Designing a nanobody against a probable thymidylate kinase

The target is a probable thymidylate kinase from Nitrososphaerota, and the sequence used may be one domain of the protein.

Target sequence: MIVTLEGTDQAGKGTQAAMLARALRRRGTPCALFSLPDYATPVGRVLRSILGSRRAVPPQAIHALMSANRWEVLPRLERALSSGRLAIMDRYYHSNVAYGTANGLRRAWLESLDAGLPRSDIVILLDSGGAESFRRKPARRDRFERDAEFLRRVSRAYRRMARRGRWLVIDASLPRGDIHAQVLRAVTRRL

Starting nanobody sequence: QVQLQESGGGLVQAGGSLRLSCAASGRTDSLYVMGWFRQAPGKEREFVAAVEWDGGSTYYADSVKGRFTISRDNAKNTVFLQMNSLKPEDTAVYYCAGLRRRPGGGYGGIYIYWGKGTQVTVSS

Folding the sequences together gives this model.
């Protein structure tokens, strides 16, 4: 079983993934936690360098490298699954589609990069609740509006994907324990 | 985890001045732009002004150009909004906002933070 948490960085996915893993282990469900991108791999180190620098890199290259990083992790994911462990994904191939379409890339191309990866059984969107909402001025080129508008586009892409895929959507502004209770309930129903 | 604290709001007569300040604390090591938004009753939150950390580039909404000045003190992670020639139409809750970049956050790791807001009321 693959359980995937998706959302922007502000959504608290890492915290919720760790809380889920602890709760499942206490209930006797063996699980493995994967955080993507995995910055410790060869491709992951290149990604960390690119994302940490001011170097201009085409979004096609970034999203291709993000996919390559998922394929690097696949043998570990497959071993966890074959051993009967539940895989908890802190981001998976859904992130590439949400962020890639926000960068103006075609959805079909983004999906093709990850074609053949094991599919998620449960996808949970931690939705930031419109924290990026404000009136936009199209003629403005200031850095604040440009970067905040990118986050808004990502959130919209996630919401579209969640509607199409009938994902569980949880308001990330709720208290951490309330979010966790909903996540745990959704997972334990499927066990 | 960045906290933004606004101060300097209040009641002022038309034509008067106020100076807002916003102090950033917590994980501030990679803040790269800070600014001000405002929200009047029944309206959407709108952009007012911003300043970039690198190079100090400033940006203003057309409605405040020439009247408002944004400045910064990078040593204290603080931005200021000097508001001159205030009009009743400037009445709003003013929110400090900041963008932070963290590579470990995945696809660029951009975080947006908001202050709690400070009321500015301009009487006619």
């Amino acid at each position: 079983m693959i359980v995937t948490l998706e959302g922007t960085d502000q959504a608290g996915k890492g915290t919720q993934a760790a809380m889920l893993a602890r709760a499942l282990r206490r209930r006797g469900t063996p699980c493995a936690l994967f955080s993507l991108p995995d910055y410790a791999t060869p491709v992951g180190r290149v990604l960390r360098s690119i994302l940490g620098s001011r170097r201009a890199v085409p979004p096609q290259a970034i999203h291709a490298l993000m996919s390559a990083n998922r394929w690097e992790v696949l043998p570990r994911l497959e071993r966890a699954l074959s051993s009967g462990r539940l895989a908890i994904m802190d981001r998976y191939y859904h992130s590439n589609v949400a962020y890639g379409t926000a960068n103006g890339l075609r959805r079909a191309w983004l999906e093709s990069l990850d074609a053949g990866l094991p599919r998620s059984d449960i996808v949970i969107l931690l939705d930031s609740g419109g924290a990026e909402s404000f009136r936009r001025k199209p003629a403005r080129r200031d850095r604040f509006e440009r970067d905040a508008e990118f986050l808004r586009r990502v959130s919209r892409a996630y919401r579209r994907m969640a509607r199409r895929g009938r994902w569980l959507v949880i308001d990330a502004s709720l208290p951490r324990g309330d979010i966790h209770a909903q996540v745990l309930r959704a997972v334990t129903r499927r066990l | 985890q960045v906290q933004l604290q606004e101060s300097g709001g209040g009641l002022v007569q038309a034509g008067g001045s106020l100076r807002l300040s916003c102090a950033a604390s917590g994980r501030t090591d990679s803040l790269y732009v800070m600014g001000w938004f405002r929200q009047a009753p029944g309206k959407e939150r709108e952009f007012v002004a911003a300043v970039e950390w690198d190079g100090g580039s400033t940006y203003y909404a057309d409605s405040v150009k020439g009247r408002f000045t944004i400045s910064r003190d990078n040593a204290k992670n603080t931005v200021f909004l000097q508001m001159n020639s205030l009009k009743p139409e400037d009445t709003a809750v003013y929110y400090c906002a900041g963008l932070r970049r963290r590579p470990g956050g995945g696809y660029g790791g951009i975080y947006i933070y908001w202050g709690k807001g400070t009321q500015v009321t301009v009487s006619s």

Residues are numbered sequentially along each chain, not by an antibody scheme. The site includes a target pocket lined by Met66, Arg70, Arg91, Ser95, Asn96 and Tyr99, a loop carrying Asp9 and Gln10, and a helical face with Arg143, Phe144, Asp147 and Leu151. The nanobody's CDR3 loop reaches all three, while CDR1, CDR2 and the framework lie along the helical face and the loop before it.

All structures and binding outcomes here are computed, not measured. Each candidate makes one or more swaps in the binder and is compared with the current lead, initially the starting nanobody.

Tyr107Phe/Tyr111Phe/Ile112Asp changes CDR3, where Tyr107 fills the target's pocket and hydrogen-bonds to its Arg70 and Asn96, Tyr111 rests on target Asp9 and Gln10, and Ile112 packs against target Phe144 and Leu151. Is predicted binding increased, decreased or unchanged? Greatly decreased. No reliable pose emerges. Losing the pocket hydroxyl and putting a charge against hydrophobic residues could each be costly.

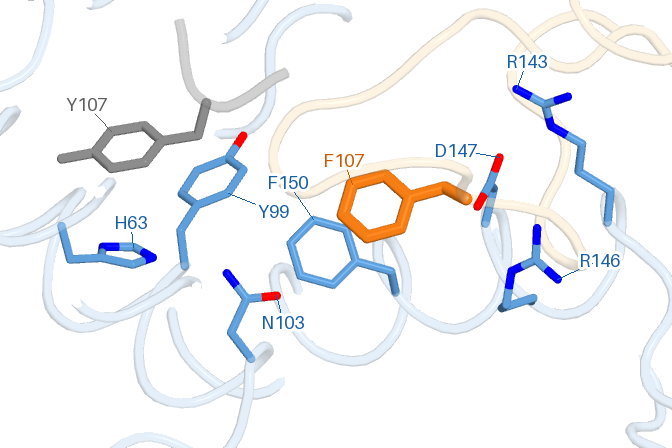
Tyr107Phe is overlaid on the earlier pose near target His63, Tyr99 and Asp147, with the old side chain gray, the new one orange and target residues blue. These views use one predicted model apiece and draw its polar contacts as dashes; the text follows the consensus of the predictions, so the two can differ.

Gly98Tyr/Pro103Ser/Tyr111Val also lies in CDR3. Gly98 grazes target Phe144, Pro103 has no consistent partner, and Tyr111 covers target Asp9 and Gln10. Is this candidate predicted to bind more tightly or more loosely than the current lead? Far more loosely. Its placement is uncertain, but a ring may not fit where glycine was, and valine offers less surface than tyrosine.

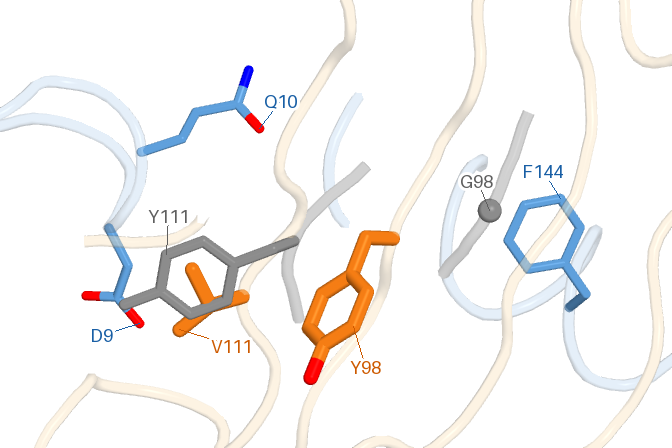
Tyr111Val and Gly98Tyr are shown with target Asp9, Gln10 and Phe144.

Arg101Lys/Gly105Tyr/Tyr111Phe alters an arginine that pairs with target Asp147 near the like-charged Arg143, a glycine brushing target Asp9 and Arg91, and the ring on target Asp9 and Gln10. Is modelled binding worse or better? Better, and this becomes the current lead. Lys101 loses the salt bridge, while Phe111 keeps the old ring's contacts. Tyr105 registers only a faint contact with target Asp9, though one pose places it at the pocket, and Tyr107 no longer has a steady partner. The loop may have shifted, but the contacts do not clearly explain the gain.

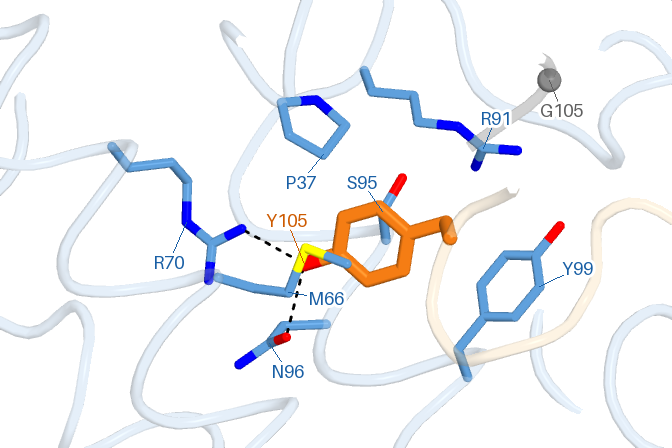
Gly105Tyr is shown near target Met66, Arg70, Asn96 and Tyr99, with the old binder overlaid on the new pose.

Tyr107Arg replaces that now unengaged CDR3 tyrosine. Does computed binding rise, fall or hold? It rises, and the swap is carried forward. Arg107 hydrogen-bonds to the backbone of target Ile50 and Arg55 and packs against target Ile62. Binder Tyr105 gains a bond to the backbone of target Asn96, and binder Gly106 bonds to target Asn103, although binder Gly109 releases target Asp9. Arginine's reach and hydrogen-bond donors probably suit the exposed backbone carbonyls here.

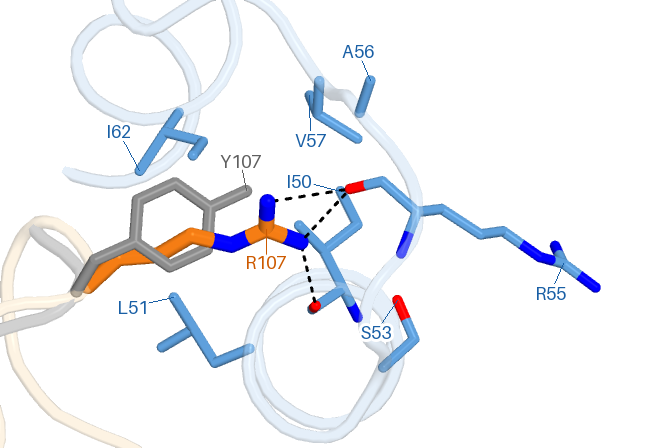
Tyr107Arg is shown with target Ile50, Leu51, Arg55 and Ile62.

Ile112Tyr enlarges a residue that packs on target Glu132 and Leu151 and bonds through its backbone to target Gln10. Is the predicted complex tighter or looser? Much looser. Tyr112 keeps the Gln10 and Leu151 contacts and trades Glu132 for Phe134. Some contacts form elsewhere, but binder Tyr32 stops packing on target Asp147, and binder Pro103 leaves target Leu51 and Gly52. In this setting, the ring seems to unsettle other parts of the interface.

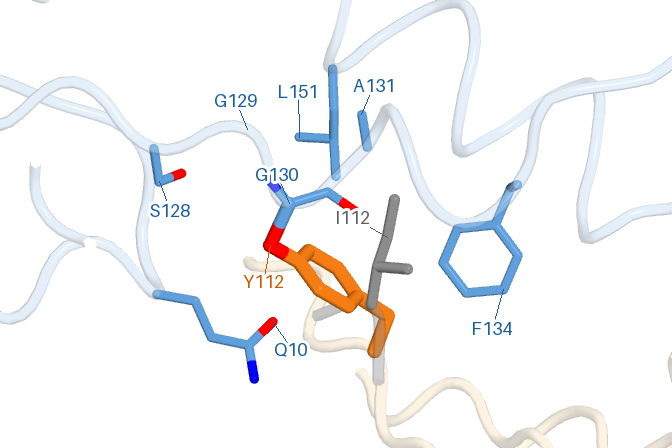
Ile112Tyr is shown with target Gln10, Ala131, Phe134 and Leu151.

Tyr32Asp/Pro103Leu/Ile112Tyr combines the same swap with changes to CDR1's Tyr32, which packs on target Arg143 and Asp147 and bonds to the latter, and Pro103, which rests on target Leu51 and Gly52. Is expected binding worse or better? Far worse, with no dependable pose. Asp32 may repel target Asp147, although Ile112Tyr alone already incurs a large loss.

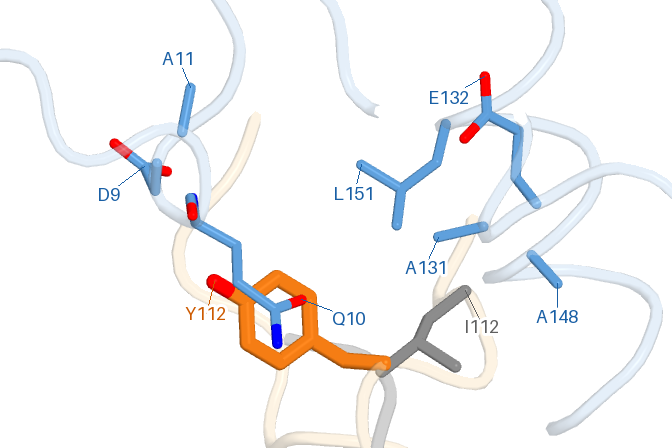
Ile112Tyr is overlaid on the earlier pose near target Gln10, Glu132 and Leu151.

Gly98Tyr/Tyr105Phe/Ile110Val changes the glycine beside target Phe144, the isoleucine on target Asp147 and Leu151, and Tyr105, which now occupies the pocket and bonds to target Arg70 and Asn96. Is predicted binding increased, decreased or unchanged? Sharply decreased. The complex cannot be modelled with confidence. Phenylalanine lacks the hydroxyl for those pocket bonds, but crowding at position 98 is also plausible.

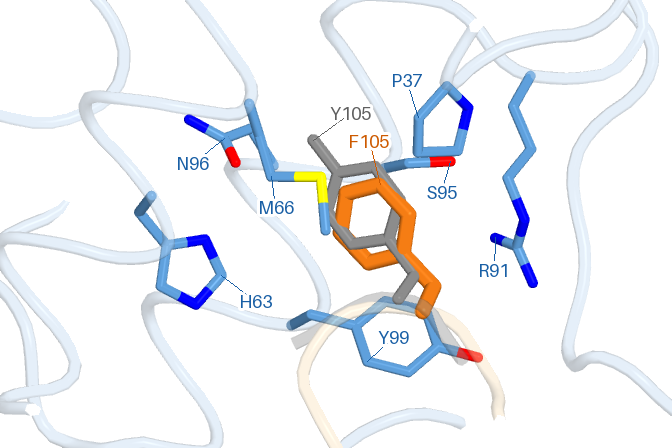
Tyr105Phe is shown with target Pro37, Met66, Asn96 and Tyr99.

Tyr32Asn/Tyr105Gly/Phe111Glu replaces the rings at target Arg143 and Asp147, in the pocket, and on target Asp9 and Gln10, respectively. Is the modelled binding tighter or looser than the current lead's? Far looser. No convincing arrangement is found. Much aromatic packing is presumably lost, and Glu111 would bring a negative charge toward target Asp9.

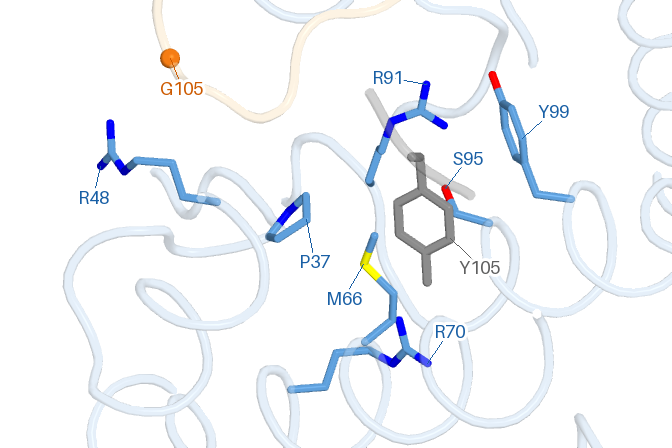
Tyr105Gly is overlaid on the earlier pose near target Met66, Arg70, Arg91 and Tyr99.

Gly104Asp changes the residue just before the pocket tyrosine, a glycine that only skims target Asp9 and Leu51. Is computed binding worse or better? Much worse. Without a trustworthy pose the reason is uncertain: aspartate may repel target Asp9, or the loop may need glycine's backbone freedom.

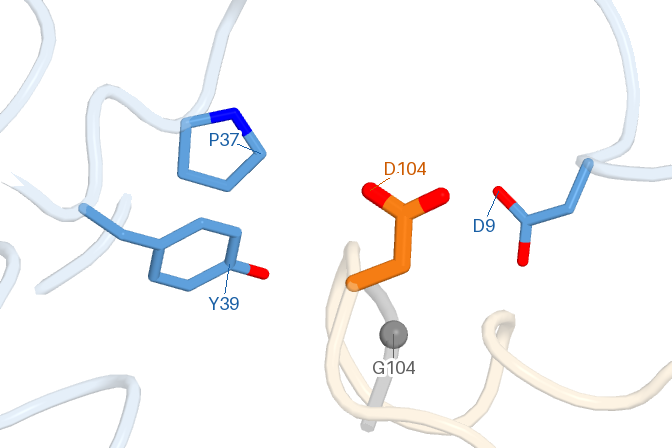
Gly104Asp is shown with target Asp9, Pro37 and Tyr39.

Tyr59Ser/Gly98Asp/Ile112Val changes CDR2's ring on target Asp142, the glycine by target Phe144, and the isoleucine on target Glu132 and Leu151. Does predicted binding rise, fall or hold? It falls steeply. Ser59 bonds to target Arg136, Asp98 finds no lasting partner, and Val112 packs on target Ala131 and Phe134 instead. In the framework, Phe37 loses target Phe144, and Glu44 and Arg45 lose contacts with target Arg135. The binder appears to shift at the expense of these supports.

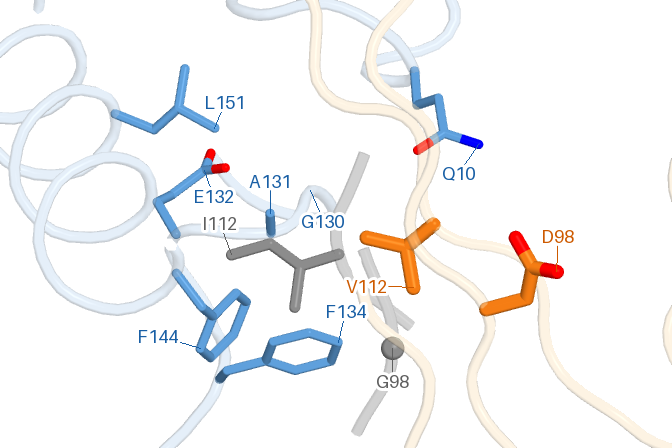
Ile112Val and Gly98Asp are shown with target Gln10, Phe134, Phe144 and Leu151.

Gly98Met/Lys101Tyr/Phe111Tyr alters the same glycine, a lysine with no steady partner, and the ring on target Asp9 and Gln10. Is this expected to be a tighter or a looser binder? A far looser one, with no settled pose. Tyr111 packs well in the starting design, so the added bulk at 98 or the change at 101 is the likelier cause.

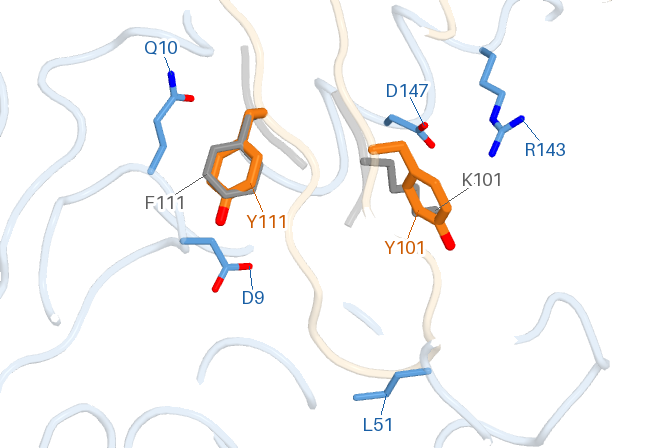
Phe111Tyr and Lys101Tyr are overlaid on the earlier pose near target Asp9, Gln10, Arg143 and Asp147.

Val33Leu/Tyr59Trp/Ile110Pro changes CDR1's valine on target Phe144, the tyrosine on target Asp142, and the isoleucine on target Asp147 and Leu151. Is modelled binding worse or better? Far worse. The binder's position is left unresolved. Proline could distort CDR3, and either larger side chain could crowd the interface.

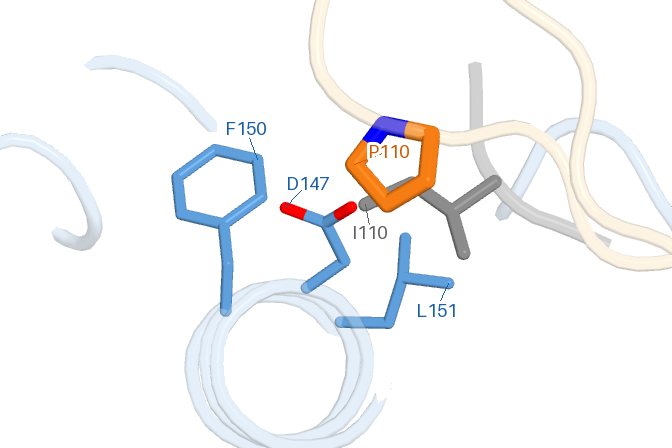
Ile110Pro is shown with target Asp147, Phe150 and Leu151.

Gly98Ser adds just a small side chain where glycine grazes target Phe144. Is predicted binding increased, decreased or unchanged? Decreased. Ser98 touches Phe144 just as lightly, but binder Ile112 loses target Glu132, and framework Trp114 loses its bond to the backbone of target Ala131. Since every candidate replacing Gly98 fares worse, glycine may be needed to shape the base of CDR3.

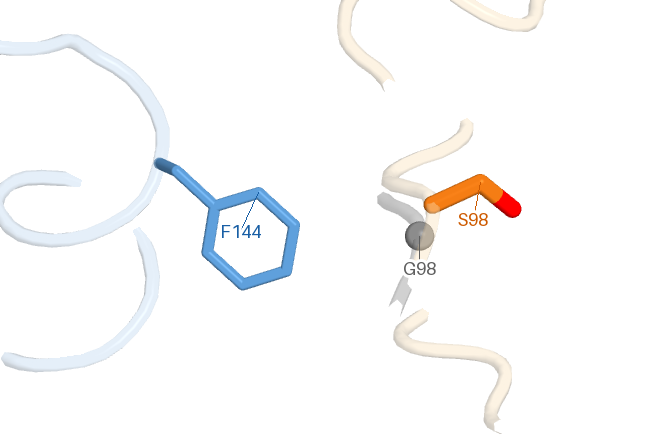
Gly98Ser is shown beside target Phe144.

Ala50Ser/Pro103Leu/Ile112Tyr changes a CDR2 alanine with no regular contact, the proline on target Leu51 and Gly52, and the isoleucine on target Glu132 and Leu151. Is the computed complex tighter or looser? Tighter, and this becomes the current lead. Ser50 meets target Phe144, and Leu103 packs on target Tyr39, Arg48 and Leu51. Tyr112 nestles among target Ala131, Phe134, Phe144, Ala148 and Leu151, bonding to the backbone of Phe144 and Ala148. Binder Asp54 also gains a salt bridge to target Arg54. Because Ile112Tyr loses on its own, its companions may allow the ring to seat differently, but no single swap can take the credit.

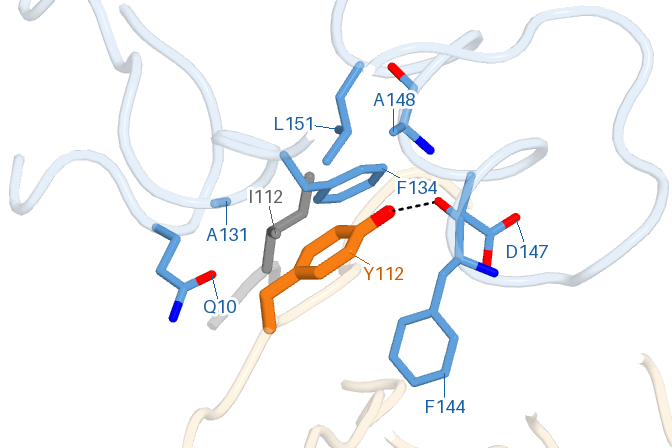
Ile112Tyr is shown with target Phe134, Phe144, Ala148 and Leu151.

Val33Ala trims the CDR1 valine, which now packs on target Arg143 and Phe144. Is expected binding worse or better? Much worse. No firm pose remains, suggesting that alanine is too small to support the packing around Phe144.

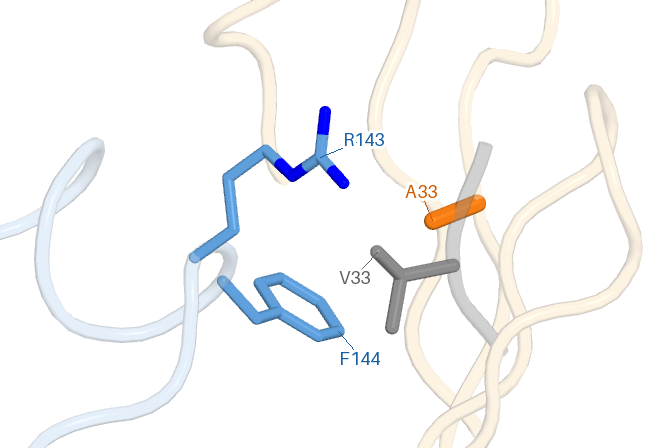
Val33Ala is shown with target Arg143 and Phe144.

Asp54Thr/Tyr105Gln/Phe111Thr replaces the aspartate paired with target Arg54, the pocket tyrosine, and the ring on target Asp9 and Gln10. Does predicted binding rise, fall or hold? It falls greatly. Thr54 touches Arg54 without a salt bridge, Gln105 retains only target Arg91 and Tyr99, and Thr111 keeps only Gln10. Binder Arg107 also moves from target Leu51 and Arg55 toward Phe150 and the like-charged Arg153. A poorly filled pocket may let the loop drift.

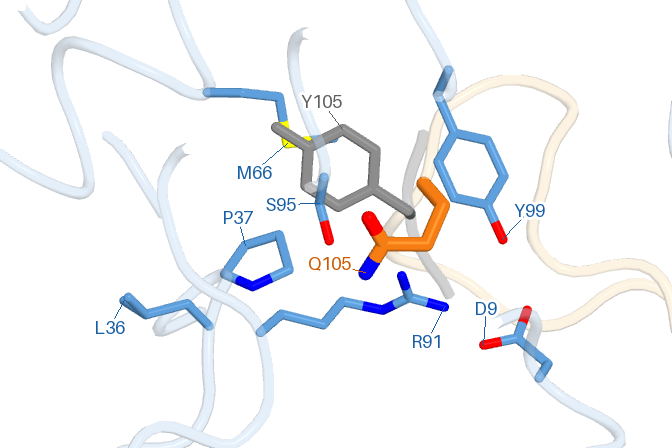
Tyr105Gln is shown with target Pro37, Met66, Arg91 and Tyr99.

Val33Glu/Tyr105Gly/Tyr112Ile changes the valine on target Arg143 and Phe144, the pocket tyrosine, and the tyrosine bonded to the backbone of target Phe144 and Ala148. Is modelled binding tighter or looser than the current lead's? Far looser, with no credible pose. Emptying the pocket, placing a charge against Phe144 and losing the Tyr112 hydroxyl could all contribute.

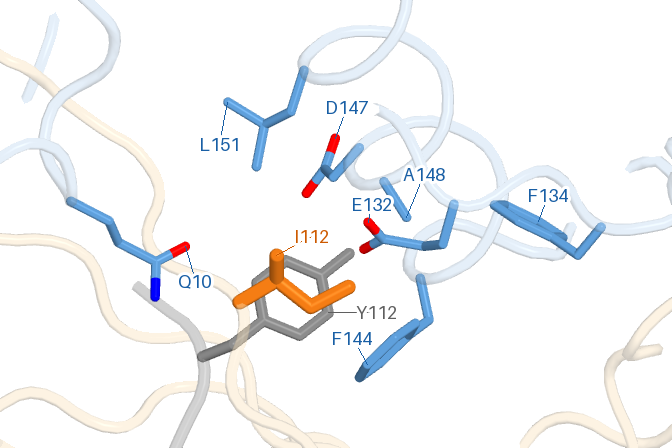
Tyr112Ile is shown with target Gln10, Phe134, Phe144, Ala148 and Leu151.

The best design carries Ala50Ser/Arg101Lys/Pro103Leu/Gly105Tyr/Tyr107Arg/Tyr111Phe/Ile112Tyr. It is predicted to bind far better than the starting nanobody, with a confidently modelled interface.

Final nanobody sequence: QVQLQESGGGLVQAGGSLRLSCAASGRTDSLYVMGWFRQAPGKEREFVASVEWDGGSTYYADSVKGRFTISRDNAKNTVFLQMNSLKPEDTAVYYCAGLRKRLGYGRGGIFYYWGKGTQVTVSS

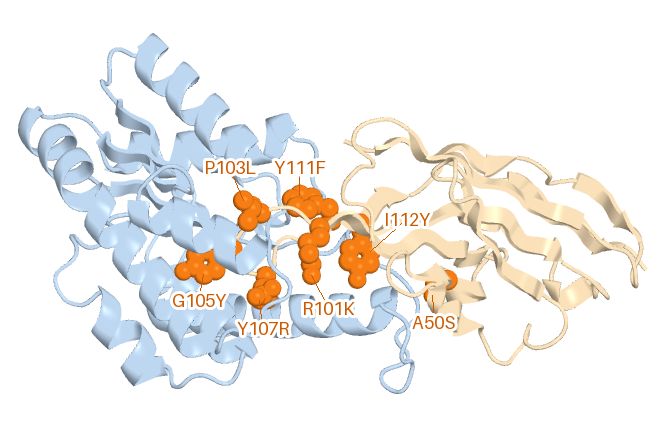
The whole final complex is shown with the target pale blue, the binder pale orange and the side chains that differ from the start as orange spheres.

For this target, the predictions favor a tyrosine in the pocket, supplied here by binder position 105, with its ring packed and its hydroxyl able to reach target Arg70 and Asn96. With that ring in place, they favor arginine at 107 for the backbone near target Arg55. The best design also has an aromatic ring at 111 over target Asp9 and Gln10, and Ile110 against target Leu151. Around target Phe144 it uses binder Val33 and framework Phe37, with Tyr32 bonding to target Asp147 nearby. Tyrosine at 112 is favored only in the combination with Ser50 and Leu103.

The predictions argue against shrinking Val33 or replacing Gly98 or Gly104, even though those glycines make little contact. Less certainly, since the swaps come in groups, they discourage removing the pocket tyrosine or introducing acidic side chains near target Asp9, Asp147 and the hydrophobic patch of Phe144 and Leu151.